Q: The target is S-adenosylmethionine decarboxylase proenzyme from Nitrososphaerota.

Target sequence: MIRGLGRHIIAEFHECDAKTLKDEQLIKNLLTEAANASKSHILSSFSVNFGGEGGVSAILIIQESHISIHTWPEHNYAAVDIFTCGEKTDPVAALEVIANTLKPRFVNTMEVKRGVLTELRTREAQFY

Starting minibinder: NKNKPVDPNILLSAFATLAEAVFLEILSRVKDEEKRKEIIRLKEEYLERFERKVEEKNGKVSIKDFEDAMREYVAKLKAFLN

Modelled complex:
């Protein structure tokens, strides 16, 4: 039996509002809202604000995975990483919450199934 | 409870992810070649330190361990932004 342990959405948010991308508390709250929408259990959050024209880096640690964002307000761009585990989690819901707030003109996404296990595969591939 | 053990693979992955993001931002704003070399070394050092912390605690690392290590790393790197 082949089953995936998690879903990993890698998203490129283009032409976002720069003021939103500079706001550390808004970004941190946004990750919390996204995790709740994805039905993930939140363990902790951590964020860094680089000041000036720089952006925000934030990570939300959830049970068995994480959600992260790094913003470049000077390029109106955000890199978003949504990794969720469990059959009842919904990483697309998290993506939609983030998009509704950042209001990108367009988003490029890729989804990777993580932890696809077979008898011949090793566990080194989990979490990457 | 931030002191309860969390799956170390979750914390290792989270640490590497955030450490890389912080590293790229700082490196993009620092032009001096000697400082850039030190920034690269610090990222490698702190990744290794957190891996060693996991080993030393037999995998019983916590959110507090993650936050303490990350806070120290971030402070070290941000010091390059004058």
């Amino acid at each position: 039996m082949i089953r995936g342990l998690g879903r990993h959405i890698i998203a490129e948010f283009h032409e976002c509002d720069a003021k939103t991308l500079k706001d550390e508390q808004l970004i941190k709250n946004l990750l919390t809202e996204a995790a709740n929408a994805s039905k993930s259990h939140i363990l902790s959050s951590f964020s860094v604000n680089f000041g000036g024209e720089g952006g925000v880096s934030a990570i939300l640690i959830i049970q068995e995975s994480h959600i992260s964002i790094h913003t470049w307000p000077e390029h109106n761009y955000a890199a978003v990483d949504i990794f969720t585990c469990g059959e009842k989690t919904d990483p697309v819901a998290a993506l939609e919450v983030i998009a509704n707030t950042l209001k990108p003109r367009f988003v490029n996404t890729m989804e990777v199934k993580r932890g696809v296990l077979t008898e011949l595969r090793t566990r080194e591939a989990q979490f990457y | 409870n931030k002191n309860k053990p969390v799956d170390p693979n979750i914390l290792l992955s989270a640490f590497a992810t955030l450490a890389e993001a912080v590293f790229l931002e700082i490196l993009s704003r620092v032009k001096d070649e000697e400082k850039r070399k030190e920034i690269i070394r610090l990222k490698e050092e702190y990744l290794e330190r957190f891996e060693r912390k996991v080993e030393e605690k037999n995998g019983k690392v916590s959110i507090k361990d993650f936050e303490d290590a990350m806070r120290e790393y971030v402070a070290k790197l941000k010091a390059f932004l004058n």

A: All structures here are predicted, and the binding outcomes are computed from them rather than measured.

Q: What does Val22Ile do to the binder?

A: Predicted binding is essentially unchanged. Either side chain rests against target Phe50, so the extra carbon seems to add little. The starting design remains the template, the best so far, on which each mutant is built.

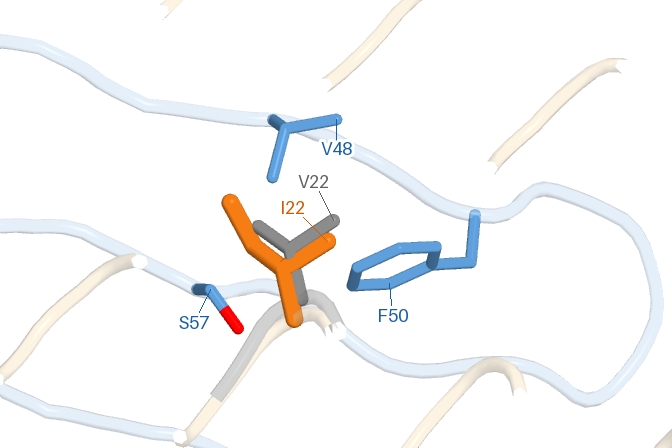
Val22Ile near target Val48, Phe50 and Ser57, with the old side chain gray, the new one orange and target residues blue. The close-ups each come from a single predicted structure, whose polar contacts are dashed; the text goes by what most predictions agree on, which may be fewer bonds.

Q: And Asn9Leu + Ser13Leu + Val74Met?

A: The modelled interface deteriorates sharply. In the binder's first helix, Leu13 trades serine's hydrogen bond to target His66 for nonpolar contact with His66 and Phe83. Leu9 finds no steady partner, while Met74 adds target Phe46. Losing the polar bond may outweigh that extra contact.

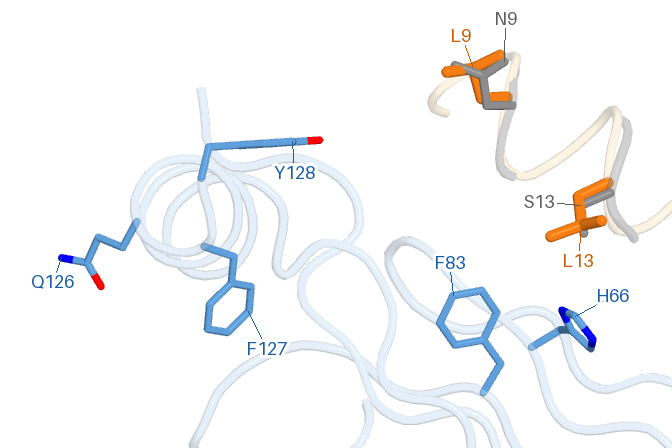
Ser13Leu and Asn9Leu near target His66, Phe83 and Phe127.

Q: What about Val22Ala + Ile63Pro + Glu67Pro?

A: The predicted effect is strongly negative. Binder position 63 loses target Ile61, and position 67 loses its hydrogen bond to target Ser44, though Ala22 still reaches target Phe50. Proline cannot donate a backbone hydrogen bond, so these swaps probably also strain the binder's third helix.

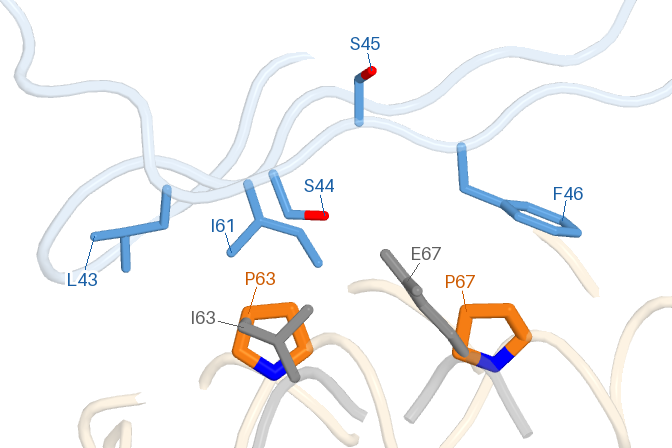
Ile63Pro and Glu67Pro near target Ser44, Phe46 and Ile61.

Q: How does Ser13Asp + Ala21Gly + Val22Ile fare?

A: It is predicted to boost binding, and becomes the template. Asp13 keeps the hydrogen bond to target His66, Gly21's backbone bonds to target His70, and Ile22 adds target Val48. Val22Ile alone is neutral, so the gain presumably needs at least one of the other swaps.

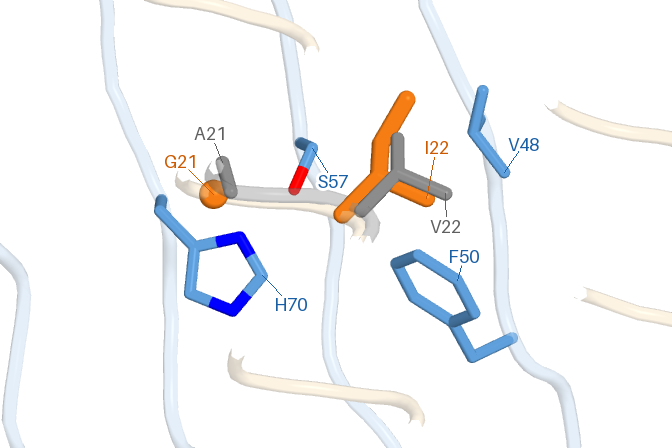
Val22Ile and Ala21Gly near target Val48, Phe50 and His70.

Q: What happens with Leu11Trp + Glu25Asp + Ile63Tyr?

A: Predicted binding weakens greatly. Trp11 stays on target Ile61, but Tyr63 leaves it and bonds to the target's Ser45 backbone, while binder Glu67 loses its bond to target Ser44. The shorter Asp25 exchanges target His70 for Trp72. Bulky rings may fit poorly around Ile61.

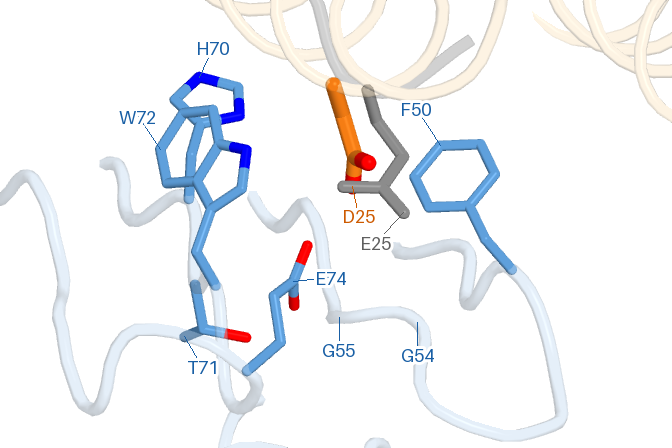
Glu25Asp near target Phe50, His70 and Trp72.

Q: And Val6Gly + Glu25Lys + Phe66Glu?

A: This mutant is predicted to diminish binding. Lys25 gains hydrogen bonds to the target backbone at Gly54 and Thr71, but Gly6 and Glu66 let go of target Leu43 and Ile61, respectively. Losing that hydrophobic cover could mask any benefit from lysine.

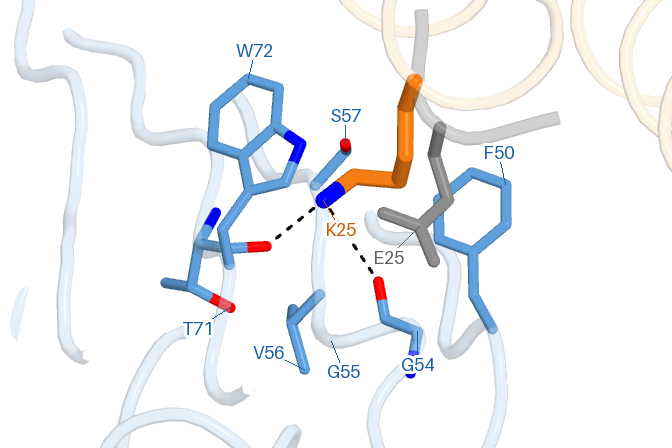
Glu25Lys near target Phe50, Gly54, Thr71 and Trp72.

Q: What does Ala14Thr do alone?

A: Its predicted effect is negative. Thr14 adds target Ile59 to alanine's contact with Ile61, yet binder Leu18 loses target Ser57 and Ala58. A branched, partly polar side chain may sit awkwardly against these isoleucines and shift the helix.

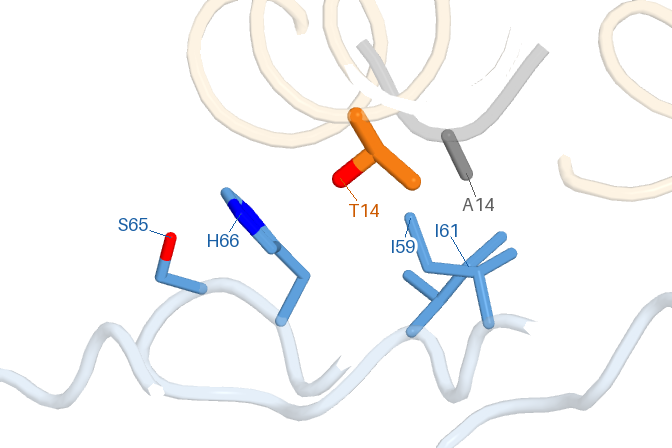
Ala14Thr near target Ile59 and Ile61.

Q: How about Gly21Ser + Glu33Pro + Asn58Glu?

A: The modelled interface holds about level. Ser21 hydrogen bonds to target Ser57 and His70, where glycine bonds only to His70, with no evident net benefit. Binder positions 33 and 58 have no steady target contact before or after.

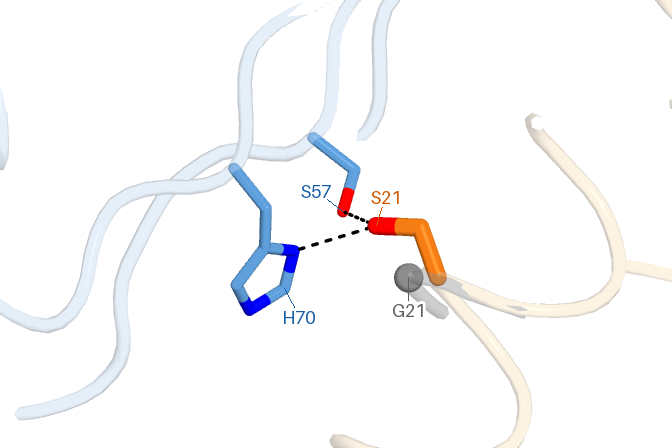
Gly21Ser near target Ser57 and His70.

Q: And Gly21Tyr + Arg29Lys + Ala75Glu?

A: Predicted binding stays much the same. Tyr21 lies along target Ser68, Ile69 and His70, giving up glycine's hydrogen bond. Lys29 trades a bond to the target's Phe50 backbone for a salt bridge with target Glu74, and Glu75 makes no steady contact. Binder position 21 apparently accommodates very different sizes.

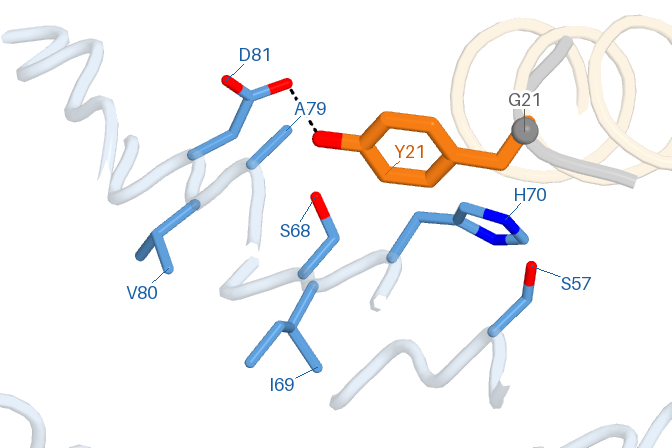
Gly21Tyr near target Ser68, Ile69 and His70.

Q: What comes of Leu11Tyr + Asp13Asn + Val74Asp?

A: A large deterioration of the modelled interface. Asn13 only grazes target His66, and Asp74 puts a charge against hydrophobic target Val48. Tyr11 keeps target Ile61, but binder Ile63 loses it. Any of these could contribute.

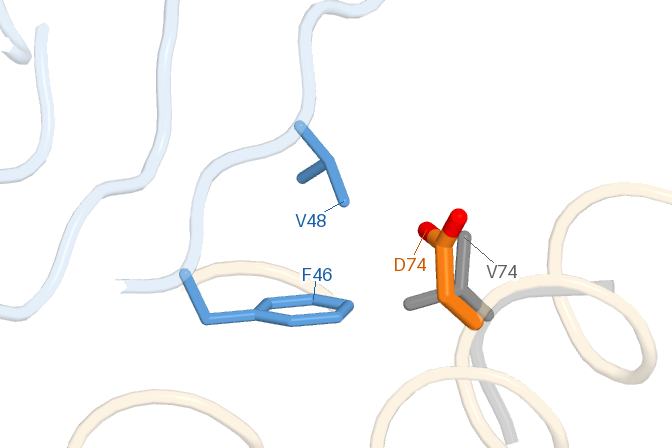
Val74Asp near target Phe46 and Val48.

Q: What about Ile10Arg + Arg29Trp + Ile63His?

A: It is predicted to weaken binding greatly. Arg10 leaves target Glu64 and Ser65 to bond with the Gln63 backbone. Trp29 gives up the target's Phe50 backbone for Glu53, Gly54 and Glu74. His63 bonds to target Ser44, while binder Glu67 loses that bond and binder Leu11 loses target Ile61. Replacing the isoleucines with polar residues may unsettle this hydrophobic end.

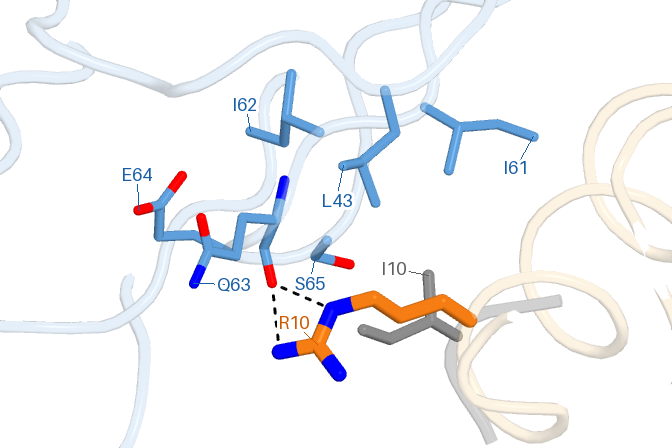
Ile10Arg near target Gln63, Glu64 and Ser65.

Q: And Thr17Arg + Phe66His + Met70Leu?

A: The predicted effect is heavily negative. Arg17 leaves target Ile59 and forms a salt bridge with target Asp81, but close to the target's like-charged Arg114. Leu70 keeps target Phe46, whereas binder His66 and Ile63 both lose target Ile61. The salt bridge seems poor compensation.

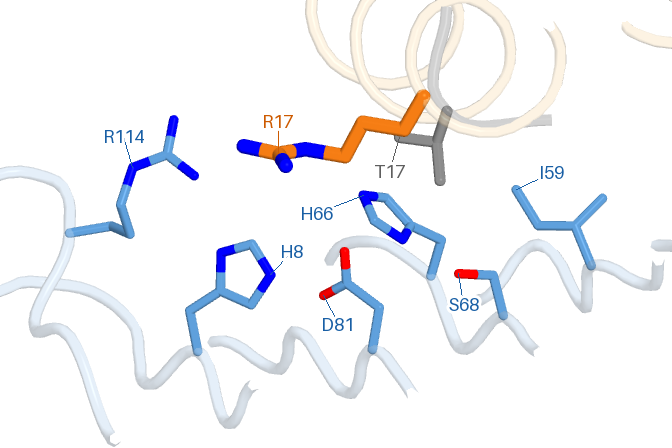
Thr17Arg near target Ile59, Asp81 and Arg114.

Q: How does Leu11Thr + Asp13Glu + Ala14Gly do?

A: Predicted binding diminishes steeply. Thr11 loses target Ile61 and Gly14 scarcely reaches it, so both look too small to cover it. The longer Glu13 touches target His66 and Phe83 but lacks aspartate's hydrogen bond.

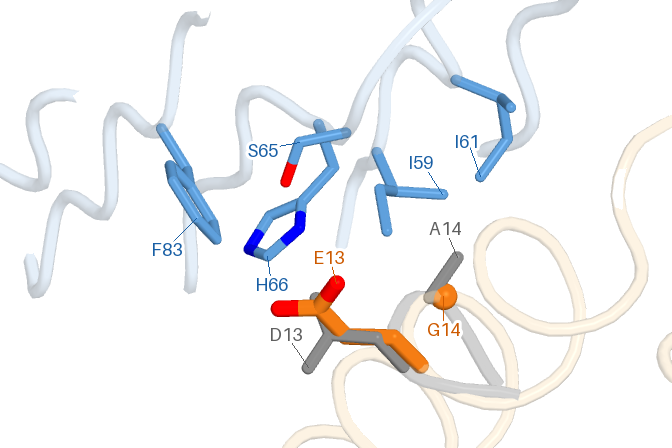
Asp13Glu and Ala14Gly near target Ile61, His66 and Phe83.

Q: What does Glu25Gln do?

A: The modelled interface improves, and this mutant becomes the template. Glutamate sits near the target's like-charged Glu74. Neutral glutamine meets target Trp72 and hydrogen bonds to target Ser57 and the Val56 and Thr71 backbone, while binder Arg29 gains a salt bridge to Glu74. The amide probably helps by both removing repulsion and donating hydrogen bonds.

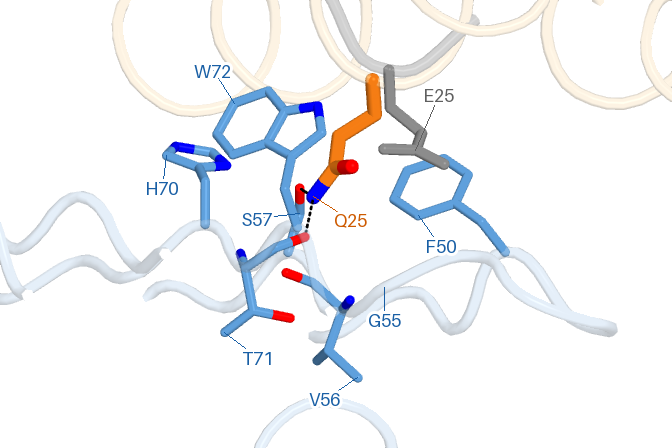
Glu25Gln near target Val56, Ser57, Thr71 and Trp72.

Q: And Asp13Lys + Leu18Ile + Gln25Trp?

A: This is predicted to weaken binding severely. Lys13 loses target His66, and Trp25 keeps target Phe50 and Trp72 but forfeits glutamine's hydrogen bonds. Ile18 retains leucine's contacts and adds target Ala58, so the lost polar bonds are the likelier cause.

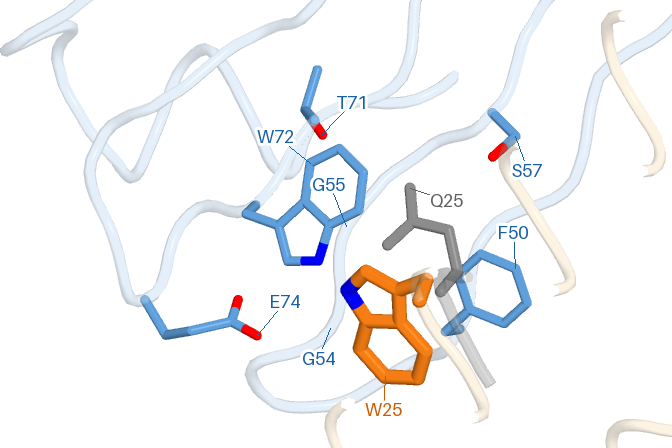
Gln25Trp near target Phe50, Gly54 and Trp72.

Q: What about Leu12Lys + Ile26Met + Arg29Trp?

A: The predicted effect is positive, making this the template. Trp29 gives up arginine's salt bridge to target Glu74 but hydrogen bonds to it, and spreads across target Phe50, Gly54, Gly55 and Trp72. Met26 stays on Phe50, and Lys12 has no steady contact. The broad ring is a plausible contributor, though it also appears in an earlier unfavorable mutant with different partners.

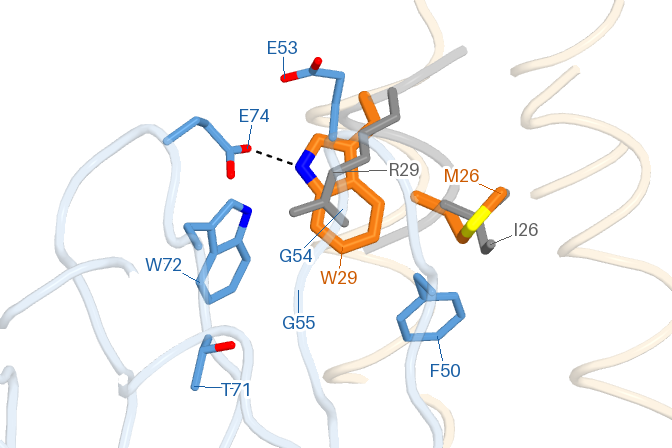
Arg29Trp and Ile26Met near target Phe50, Trp72 and Glu74.

Q: How does Val6Ala + Asp13Asn + Ile63Arg fare?

A: The modelled interface deteriorates. Asn13 loses target His66, and Ala6 drops a faint contact with target Leu43. Arg63 stays by target Ser44 and bonds to the Leu43 backbone, which apparently does not make up the difference.

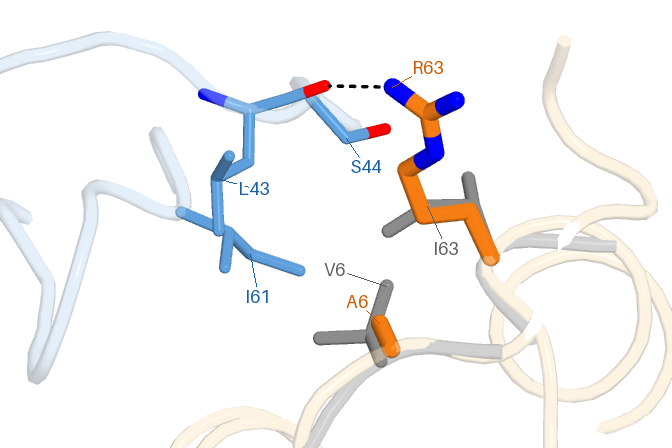
Ile63Arg and Val6Ala near target Leu43 and Ser44.

Q: And Met70Trp + Val74Ser + Leu81Tyr?

A: It is predicted to diminish binding. Ser74 loses target Val48, which Trp70 and Tyr81 now reach. Meanwhile binder Leu18 loses target Phe46 and binder Gln25 loses its bond to target Ser57, suggesting that the larger rings displace the first helix.

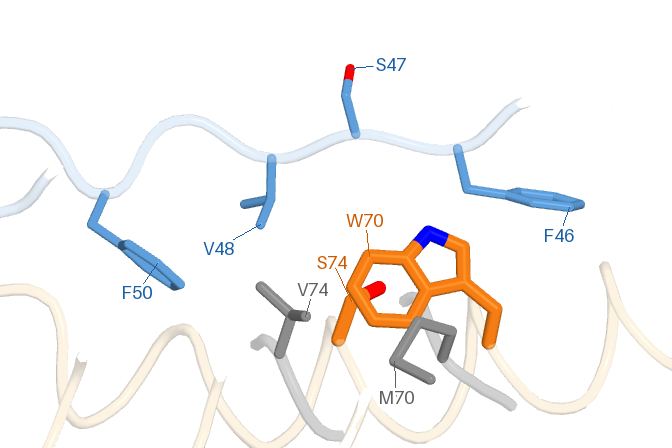
Met70Trp and Val74Ser near target Phe46 and Val48.

Q: What happens with Ile10Lys + Asp13Asn + Lys78Tyr?

A: Predicted binding weakens greatly. Asn13 again loses the hydrogen bond to target His66. Lys10 replaces isoleucine's faint contacts with a touch on target Ile61 and a bond to the Gln63 backbone, while Tyr78 keeps lysine's contacts with target Asn49 and Phe50. The contacts do not fully explain so large a drop.

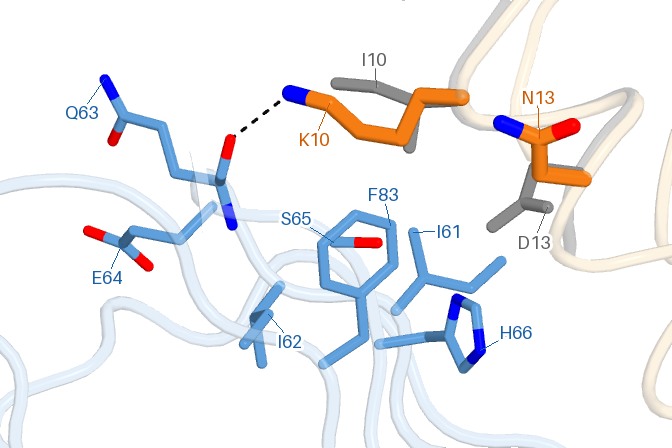
Ile10Lys and Asp13Asn near target Ile61, Gln63 and His66.

Q: Which design is best overall?

A: The one carrying Leu12Lys + Ser13Asp + Ala21Gly + Val22Ile + Glu25Gln + Ile26Met + Arg29Trp. It is predicted to bind far more strongly than the start, with a confidently modelled interface.

Its sequence: NKNKPVDPNILKDAFATLAEGIFLQMLSWVKDEEKRKEIIRLKEEYLERFERKVEEKNGKVSIKDFEDAMREYVAKLKAFLN

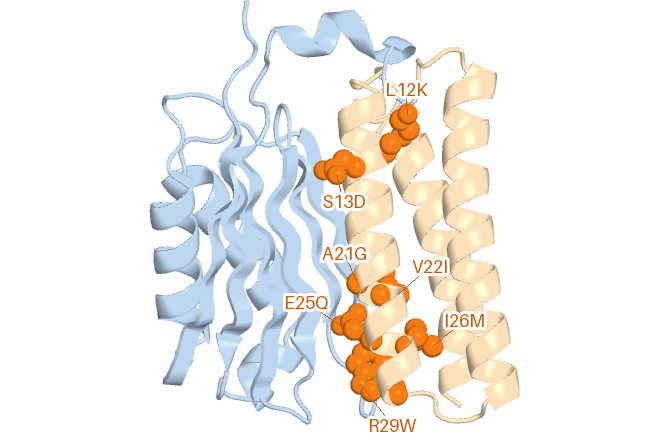
The whole final complex, with the target pale blue, the binder pale orange and side chains that differ from the start as orange spheres.

Q: What does this target want from a binder?

A: The predictions favor hydrophobic cover over its strands: binder Leu11, a small Ala14 and Phe66 on target Ile61; Leu18 and Met70 on target Phe46; Val74 on target Val48; and Ile22 and Met26 on target Phe50.

They also favor well-placed polar groups. The clearest is a neutral amide at binder position 25, bonding to target Ser57 and the nearby backbone. Binder Asp13 appears suited to target His66, and binder Trp29 to the patch around target Trp72 and Glu74, though neither swap is isolated. Binder position 21 is permissive.

They disfavor threonine at binder position 14 and glutamate at 25. On evidence from combined swaps, they also argue against prolines in the third helix, replacing Ile63, charges or bulky rings against the hydrophobic strands, and losing the hydrogen bond to target His66.